# Designing a nanobody against a MEDS domain-containing protein

The target is a MEDS domain-containing protein, or possibly one domain of it.

Target sequence: MNSTAEPIPFGRSMLREHRHVCAFFSSAVEEYDALLPFICDGINCGQRAYHVLPSQHREDHLNWLRNAGVDVEKTMKSRQLEVALPEDTYLKTGRFDKDAMLVLIRDALKAGAGLGFPLTRMIAHAEMAVDDWKSGIEWAEYEMRLNSVLPNYDDPVICTFDVNLLTAPHAVDILRTHPMVIIGGVLIENSFFTSPQDFIREVRSRTGPSQSYRA

Starting nanobody, numbered sequentially along the chain like the target: QVQLVESGGGLVQPGGSLRLSCAASGFTFEIQRAGWYRQAPGKQRELVARFTVTGSIRYADSVKGRFTISGDNAKNTVYLQMNSLKPEDTAVYYCNARVDSDDPSVEPQEYWGQGTQVTVSS

In silico complex, binder last:
Amino acid sequence: MNSTAEPIPFGRSMLREHRHVCAFFSSAVEEYDALLPFICDGINCGQRAYHVLPSQHREDHLNWLRNAGVDVEKTMKSRQLEVALPEDTYLKTGRFDKDAMLVLIRDALKAGAGLGFPLTRMIAHAEMAVDDWKSGIEWAEYEMRLNSVLPNYDDPVICTFDVNLLTAPHAVDILRTHPMVIIGGVLIENSFFTSPQDFIREVRSRTGPSQSYRA
Amino acid sequence: QVQLVESGGGLVQPGGSLRLSCAASGFTFEIQRAGWYRQAPGKQRELVARFTVTGSIRYADSVKGRFTISGDNAKNTVYLQMNSLKPEDTAVYYCNARVDSDDPSVEPQEYWGQGTQVTVSS
Repeated sequence: MNSTAEPIPFGRSMLREHRHVCAFFSSAVEEYDALLPFICDGINCGQRAYHVLPSQHREDHLNWLRNAGVDVEKTMKSRQLEVALPEDTYLKTGRFDKDAMLVLIRDALKAGAGLGFPLTRMIAHAEMAVDDWKSGIEWAEYEMRLNSVLPNYDDPVICTFDVNLLTAPHAVDILRTHPMVIIGGVLIENSFFTSPQDFIREVRSRTGPSQSYRA
Repeated sequence: QVQLVESGGGLVQPGGSLRLSCAASGFTFEIQRAGWYRQAPGKQRELVARFTVTGSIRYADSVKGRFTISGDNAKNTVYLQMNSLKPEDTAVYYCNARVDSDDPSVEPQEYWGQGTQVTVSS
């Protein structure tokens, strides 16, 4: 069944051409206040919800959805709602695996279409990948590839980050690698977005002879 | 050798119809997105219509309801049916395809056809 891609509302904003989003939250209440309307709208209009989050948060996540009126049992049975765990995918070896994450995203989006859903709204908790971030090179390579792949899809991908688990340098790098950003529950086009090629060149210079302020 | 070859352009009166075809050959990786762009003299190239491998279709607002994009997997061909043509539809129309491999280390590639002229005038 063919579907026409339309702008996707998010609060008072719209996801239009660019649908790769970094979202910064400082609490579960902030996260779900911002994301539940977006999630519910997608499910209610027949779209698929694909969520990646740590196993210790899975039951709380499902309860947030139930309290918002999502029939979690029915939607999981139909595979309209799917929750995946990082340790089964891009953290299977205990470290961030950028190739596994890219495969996960592509496979999840294609599977949604194969099941007959007109769009998949993906939300992935991504701060666990940053915990393995040493020089930032693996993350930068991942973001470069993702930004080159996602224009082939209309499916939105929101990468969420608990700011309490980030350093300021990591938060800045995350901001510079996503064309869209959510801060304070507000979605905007991200003026700090940097060409992936320029960004990875910069990150690679950090792993050469040290030039840090704290040298 | 990867090729995209457009056909079906020409001169047509306002209100008329044309059907553009884009024959794709030489691809070794899956086409993830295919469609049509157009460029009028002095303007930037703009999206007209495209679809993705997931079945999502986008049309420019100026052509919705008048143009229909479709594909024929057996012939590796993408079509643009253009109805109710207007003088402002006059442009060179280009076929575009984006491909990706199963290997996550290989970057997606983008290909363009040579273009076919569509002229709508009385």

All structures and binding changes described here are computed predictions, not experimental observations.

## The CDR2 and CDR3 loops

The first variant, S56G + P108R, is expected to be a weaker binder than the starting design. In CDR2, Ser56 hydrogen-bonds to and packs against target Asp154, which glycine only grazes. In CDR3, Pro108 rests on target Ser148 and Val149, whereas arginine finds no lasting partner. The nanobody also shifts on the target, and the cost cannot be assigned to either change alone.

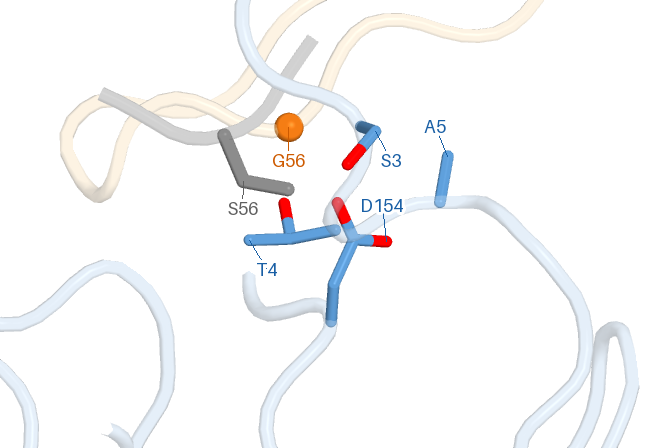
S56G beside target Ser3, Thr4, Ala5 and Asp154, with the old side chain gray, the new one orange and target residues blue. Each close-up shows one of several predicted models, with close polar atoms joined by dashes; the text follows the consensus of the predictions, so the two can differ.

D103N, in CDR3, is predicted to leave affinity about the same. Asp103 only brushes target Arg106 and Arg145, and asparagine still brushes Arg106. Although a backbone hydrogen bond from binder Val106 to target Arg145 disappears, the charge at position 103 seems dispensable. The starting design remains the running best.

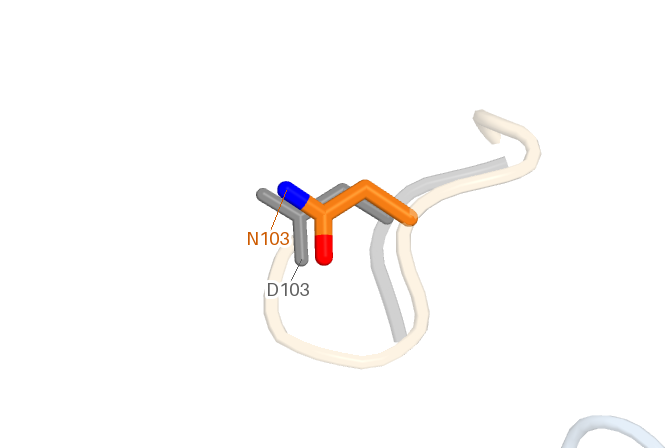
D103N, with no target residue near enough to be drawn.

G55S + D103H is computed to be unfavorable. Serine at CDR2 position 55, like glycine, merely skims the target's N-terminus, while His103 loses the aspartate's faint contacts. These small differences do not explain the result.

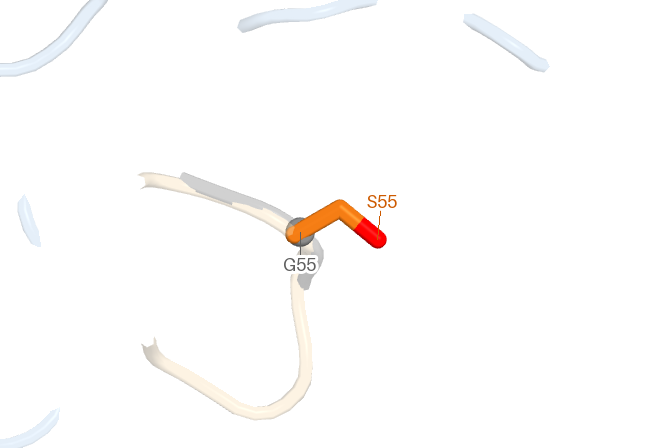
G55S, with no target residue within drawing range.

D102Y is predicted to destabilize the complex. The CDR3 aspartate lies at the edge of contact with target Arg106, and the tyrosine packs on target Val103 instead. Elsewhere, binder Pro108 gains packing on target Arg145, but Ile57 loses it on target Asn2. An acid near an arginine may be worth more here than added hydrophobic surface.

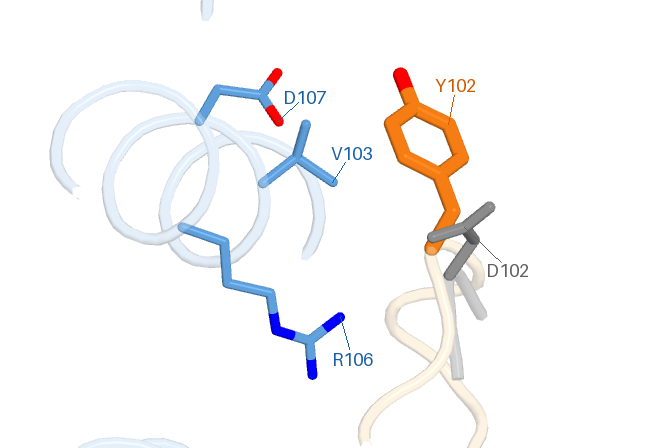
D102Y with target Val103, Arg106 and Asp107.

## CDR1 and the target's 151–153 segment

Q32E is computed to be essentially neutral and is not kept. Gln32 packs on target Asn152 and hydrogen-bonds to target Tyr153. Glutamate preserves these contacts and adds salt bridges to Arg106 and Lys110 on a target helix. Ion pairs must repay the cost of stripping water from their charges, which may be why they bring no net gain.

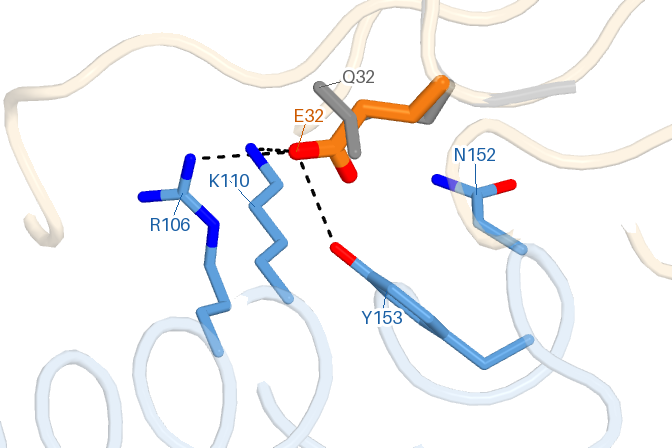
Q32E among target Arg106, Lys110, Asn152 and Tyr153.

Next door, R33G is expected to reduce affinity sharply. Arg33 hydrogen-bonds to the backbone of target Pro151 and lies against Asn152. With glycine, no reliable binding arrangement emerges, suggesting that the long, hydrogen-bond-donating side chain helps anchor the nanobody.

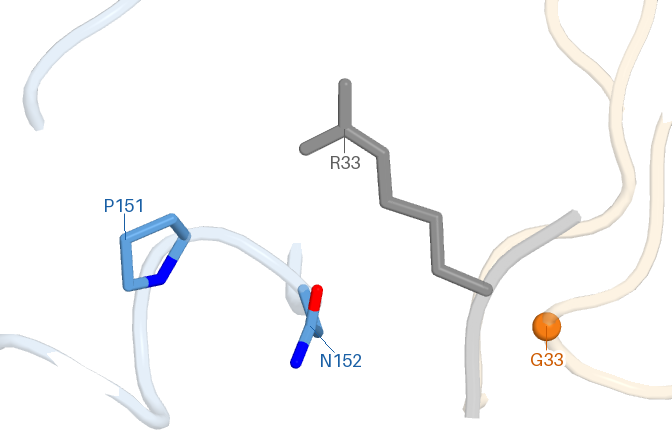
R33G beside target Pro151 and Asn152.

## CDR2, the target's N-terminus and Asp154

G55D + I57E is predicted to give a weaker binder. Ile57 packs on target Asn2 and forms backbone hydrogen bonds with Ser3 and Ala5. Glutamate retains only the link to Ala5, and Asp55 makes no stable contact. The pairing with the target's N-terminus appears to loosen, though either change could be responsible.

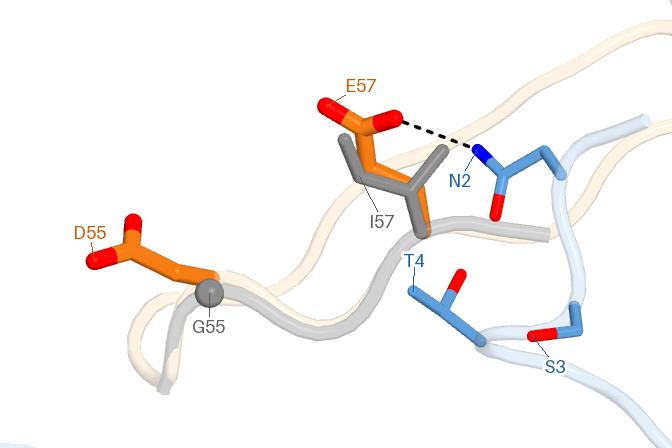
I57E and G55D near target Asn2, Ser3 and Thr4.

R50I is computed to be highly unfavorable. Arg50 forms a salt bridge with target Asp154, which a short, nonpolar isoleucine cannot replace. The complex can no longer be modelled with confidence, so this ion pair is probably another anchor.

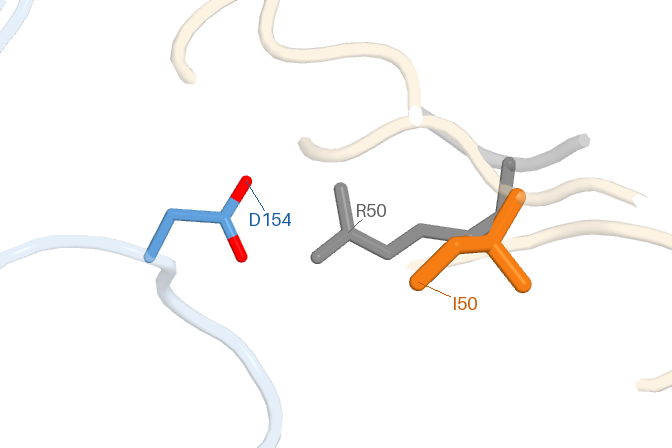
R50I opposite target Asp154.

## Around target Arg145 and Asn152

E107D, in CDR3, is expected to reduce affinity. Glu107 packs against target Arg145, while aspartate, one methylene shorter, hardly reaches it. Since the charge is unchanged, length is the likely issue.

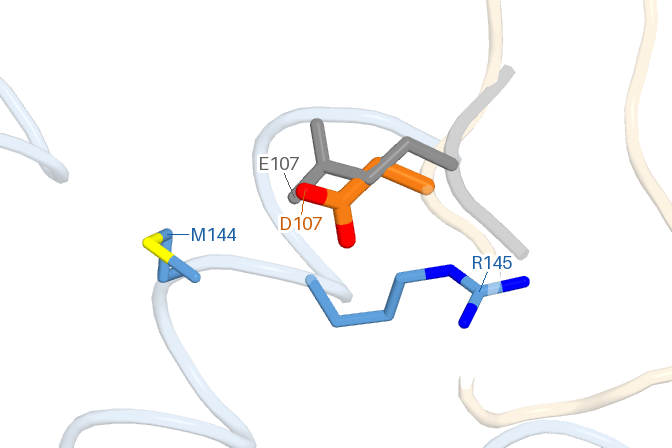
E107D with target Met144 and Arg145.

V99T is predicted to stabilize the complex and becomes the running best. The CDR3 valine has no persistent target contact, and threonine makes only a glancing one with target Asn152. Swapping a methyl for a hydroxyl may suit these polar surroundings, but the contacts offer little explanation.

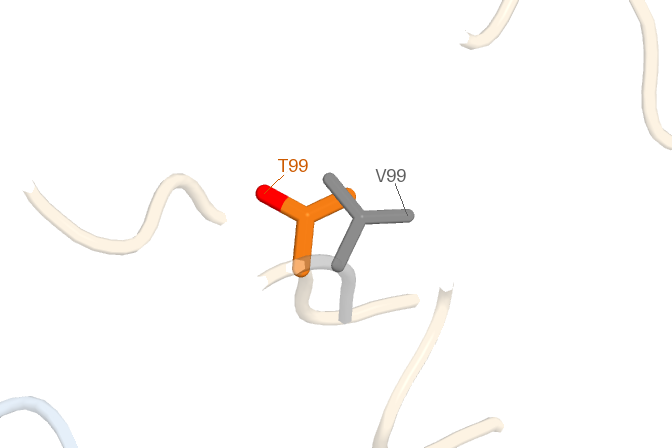
V99T, with no target residue close enough to appear.

Adding V53A in CDR2 is expected to enhance affinity further. In the running best, Val53 only grazes target Lys110 and Tyr153. Alanine packs on target Asn152 and Tyr153 and forms a backbone-to-backbone hydrogen bond with Asn152, plausibly because removing the branched side chain lets the loop settle closer. Binder Arg98 also gains packing on target Pro151, although Arg58 loses a salt bridge to target Asp154. The running best is now V99T + V53A.

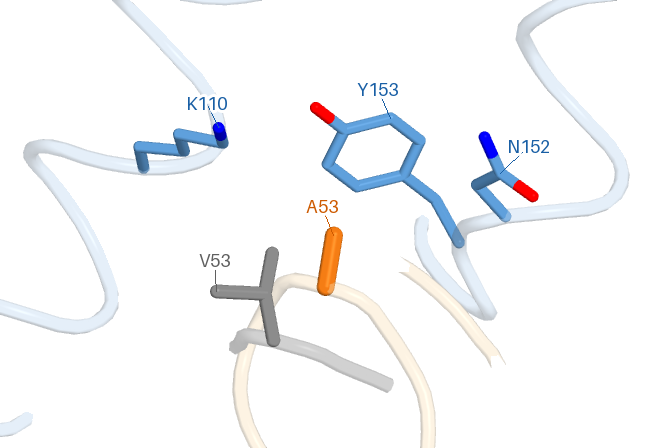
V53A beside target Lys110, Asn152 and Tyr153.

R98L, in CDR3, is predicted to destabilize the complex severely. Arg98 hydrogen-bonds to target Asn152 and the backbone of Ser148, and packs on Pro151. Leucine packs on Pro151 and Asn152 but has no polar side-chain group. Filling the space is apparently no substitute for the hydrogen bonds.

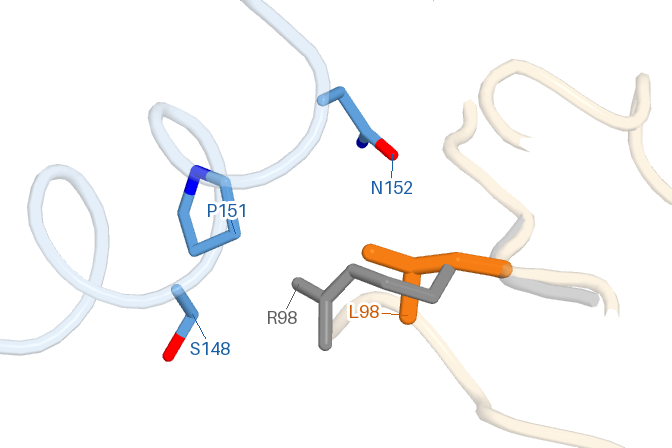
R98L with target Ser148, Pro151 and Asn152.

## The Arg106–Lys110 patch and the acidic side of the site

Q32E + D100G is expected to be a stronger binder, and both changes join the running best. Glu32 replaces glutamine's hydrogen bond to target Lys110 with salt bridges to Arg106 and Lys110, and hydrogen-bonds to target Asn152. In CDR3, Gly100 gives up the aspartate's salt bridge to Arg106. Meanwhile, binder Thr99 gains a backbone hydrogen bond to Asn152, and Arg58 regains target Asp154.

Glycine may let the loop adjust while Glu32 takes over the basic patch. However, Q32E alone was neutral in an earlier background and D100G is never tested alone, so the credit belongs to the pair.

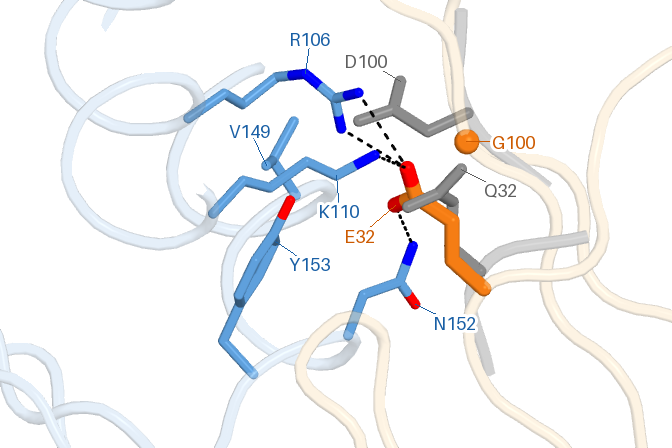
Q32E and D100G with target Arg106, Lys110, Val149, Asn152 and Tyr153.

R58K, in CDR2, leaves predicted affinity roughly unchanged and is not adopted. Arg58 bridges to target Glu17 and Asp154 and hydrogen-bonds to the backbone of Arg16, but sits near the like charge of target Arg19. Lysine keeps only the Glu17 bridge, packs on target Ala5 and avoids Arg19. The lost attraction and relieved repulsion may cancel.

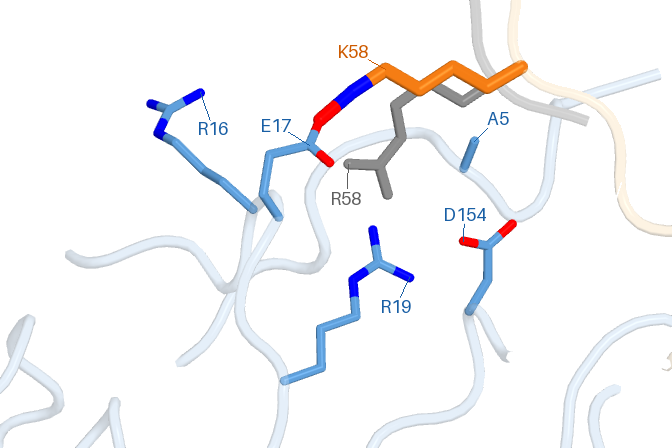
R58K among target Ala5, Arg16, Glu17, Arg19 and Asp154.

G100Y is computed to be unfavorable. Glycine makes only marginal contact with target Arg106 and Asn152, whereas tyrosine packs on Arg106 and Val149. The nanobody shifts, and despite new contacts in CDR1, Glu32 and Ala53 lose their hydrogen bonds to target Asn152, and Thr52 its packing there. The ring seems to push the binder away from a more valuable arrangement.

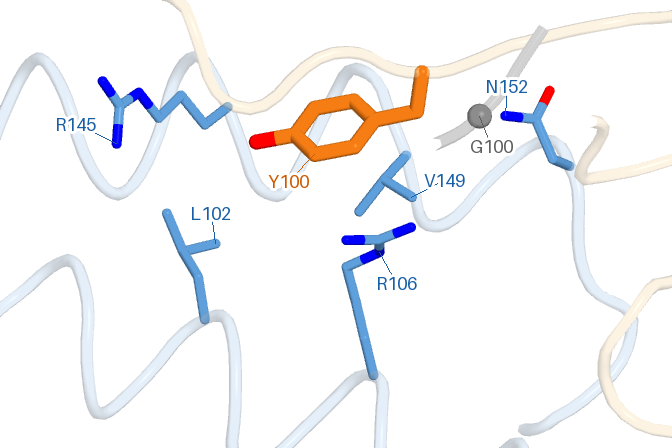
G100Y with target Leu102, Arg106, Arg145, Val149 and Asn152.

E32R is expected to be a much weaker binder. Arginine still packs on target Asn152 but loses glutamate's hydrogen bond to it and the salt bridges to Arg106 and Lys110. Because neutral glutamine served well earlier, the large penalty probably reflects a bulky positive group facing a positive patch, beyond the lost bridges.

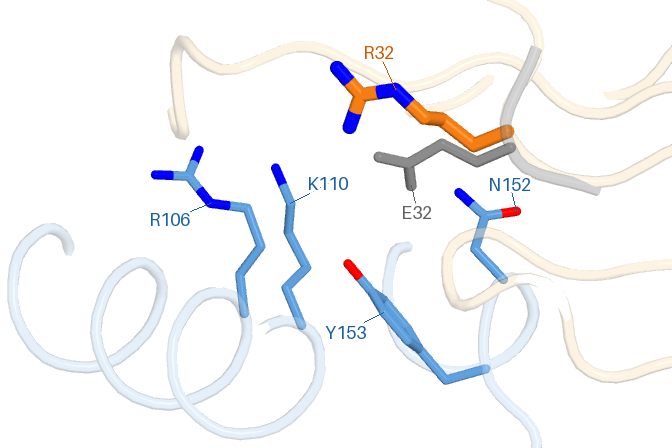
E32R facing target Arg106, Lys110, Asn152 and Tyr153.

S105E, in CDR3, is predicted to make little difference and is left out. Serine lightly touches target Arg145. Glutamate forms a salt bridge with it but also approaches target Asp99, so repulsion may offset the gain.

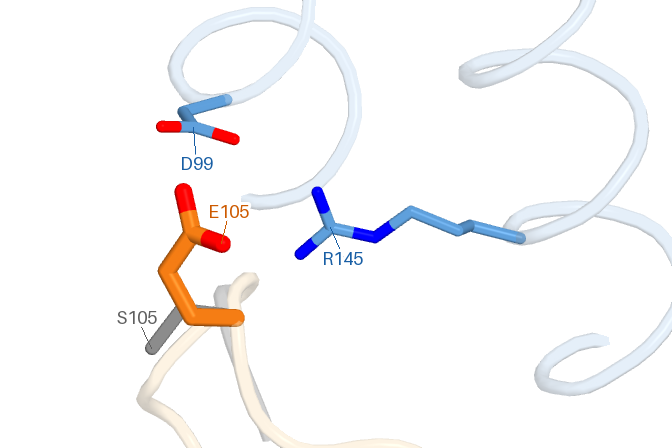
S105E with target Asp99 and Arg145.

## The complete interface

The best design carries Q32E + V53A + V99T + D100G. It is expected to be a much stronger binder than the starting nanobody, and its interface is modelled with confidence.

Final sequence: QVQLVESGGGLVQPGGSLRLSCAASGFTFEIERAGWYRQAPGKQRELVARFTATGSIRYADSVKGRFTISGDNAKNTVYLQMNSLKPEDTAVYYCNARTGSDDPSVEPQEYWGQGTQVTVSS

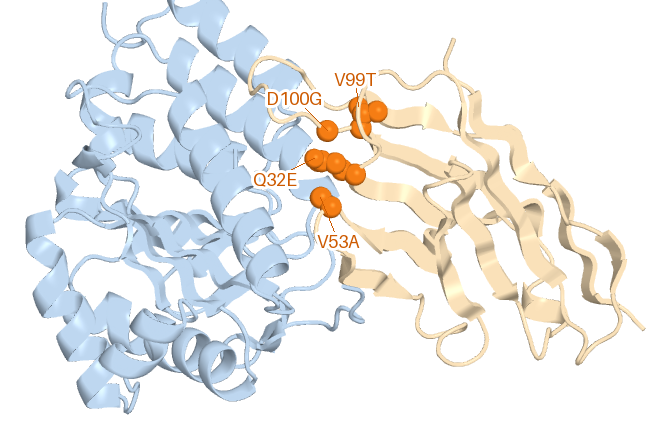
The whole final complex, with the target pale blue, the binder pale orange and side chains that differ from the start as orange spheres.

The predictions favor a binder that closely surrounds the target's Pro151–Asp154 segment. Three binder arginines appear to carry the interface: Arg33 and Arg98 hydrogen-bond around target Ser148, Pro151 and Asn152, and Arg50 pairs with target Asp154. Alanine at binder position 53 and threonine at 99 are preferred to valine, and both end up with backbone hydrogen bonds to Asn152.

Facing target Arg106 and Lys110, the favored combination is glutamate at binder position 32 with glycine at 100. The predictions also support keeping Asp102 and the reach of Glu107, while position 58 accepts arginine or lysine. Gly55, Ser56, Ile57 and Pro108 are sensible to retain, though each was changed only as part of a pair.

The predictions disfavor glycine or nonpolar replacements for the anchoring arginines, a positive charge at binder position 32, and tyrosine at 100 or 102. Extra salt bridges or packing alone do not ensure a predicted gain, especially beside a like charge or at the expense of the fit around target Asn152.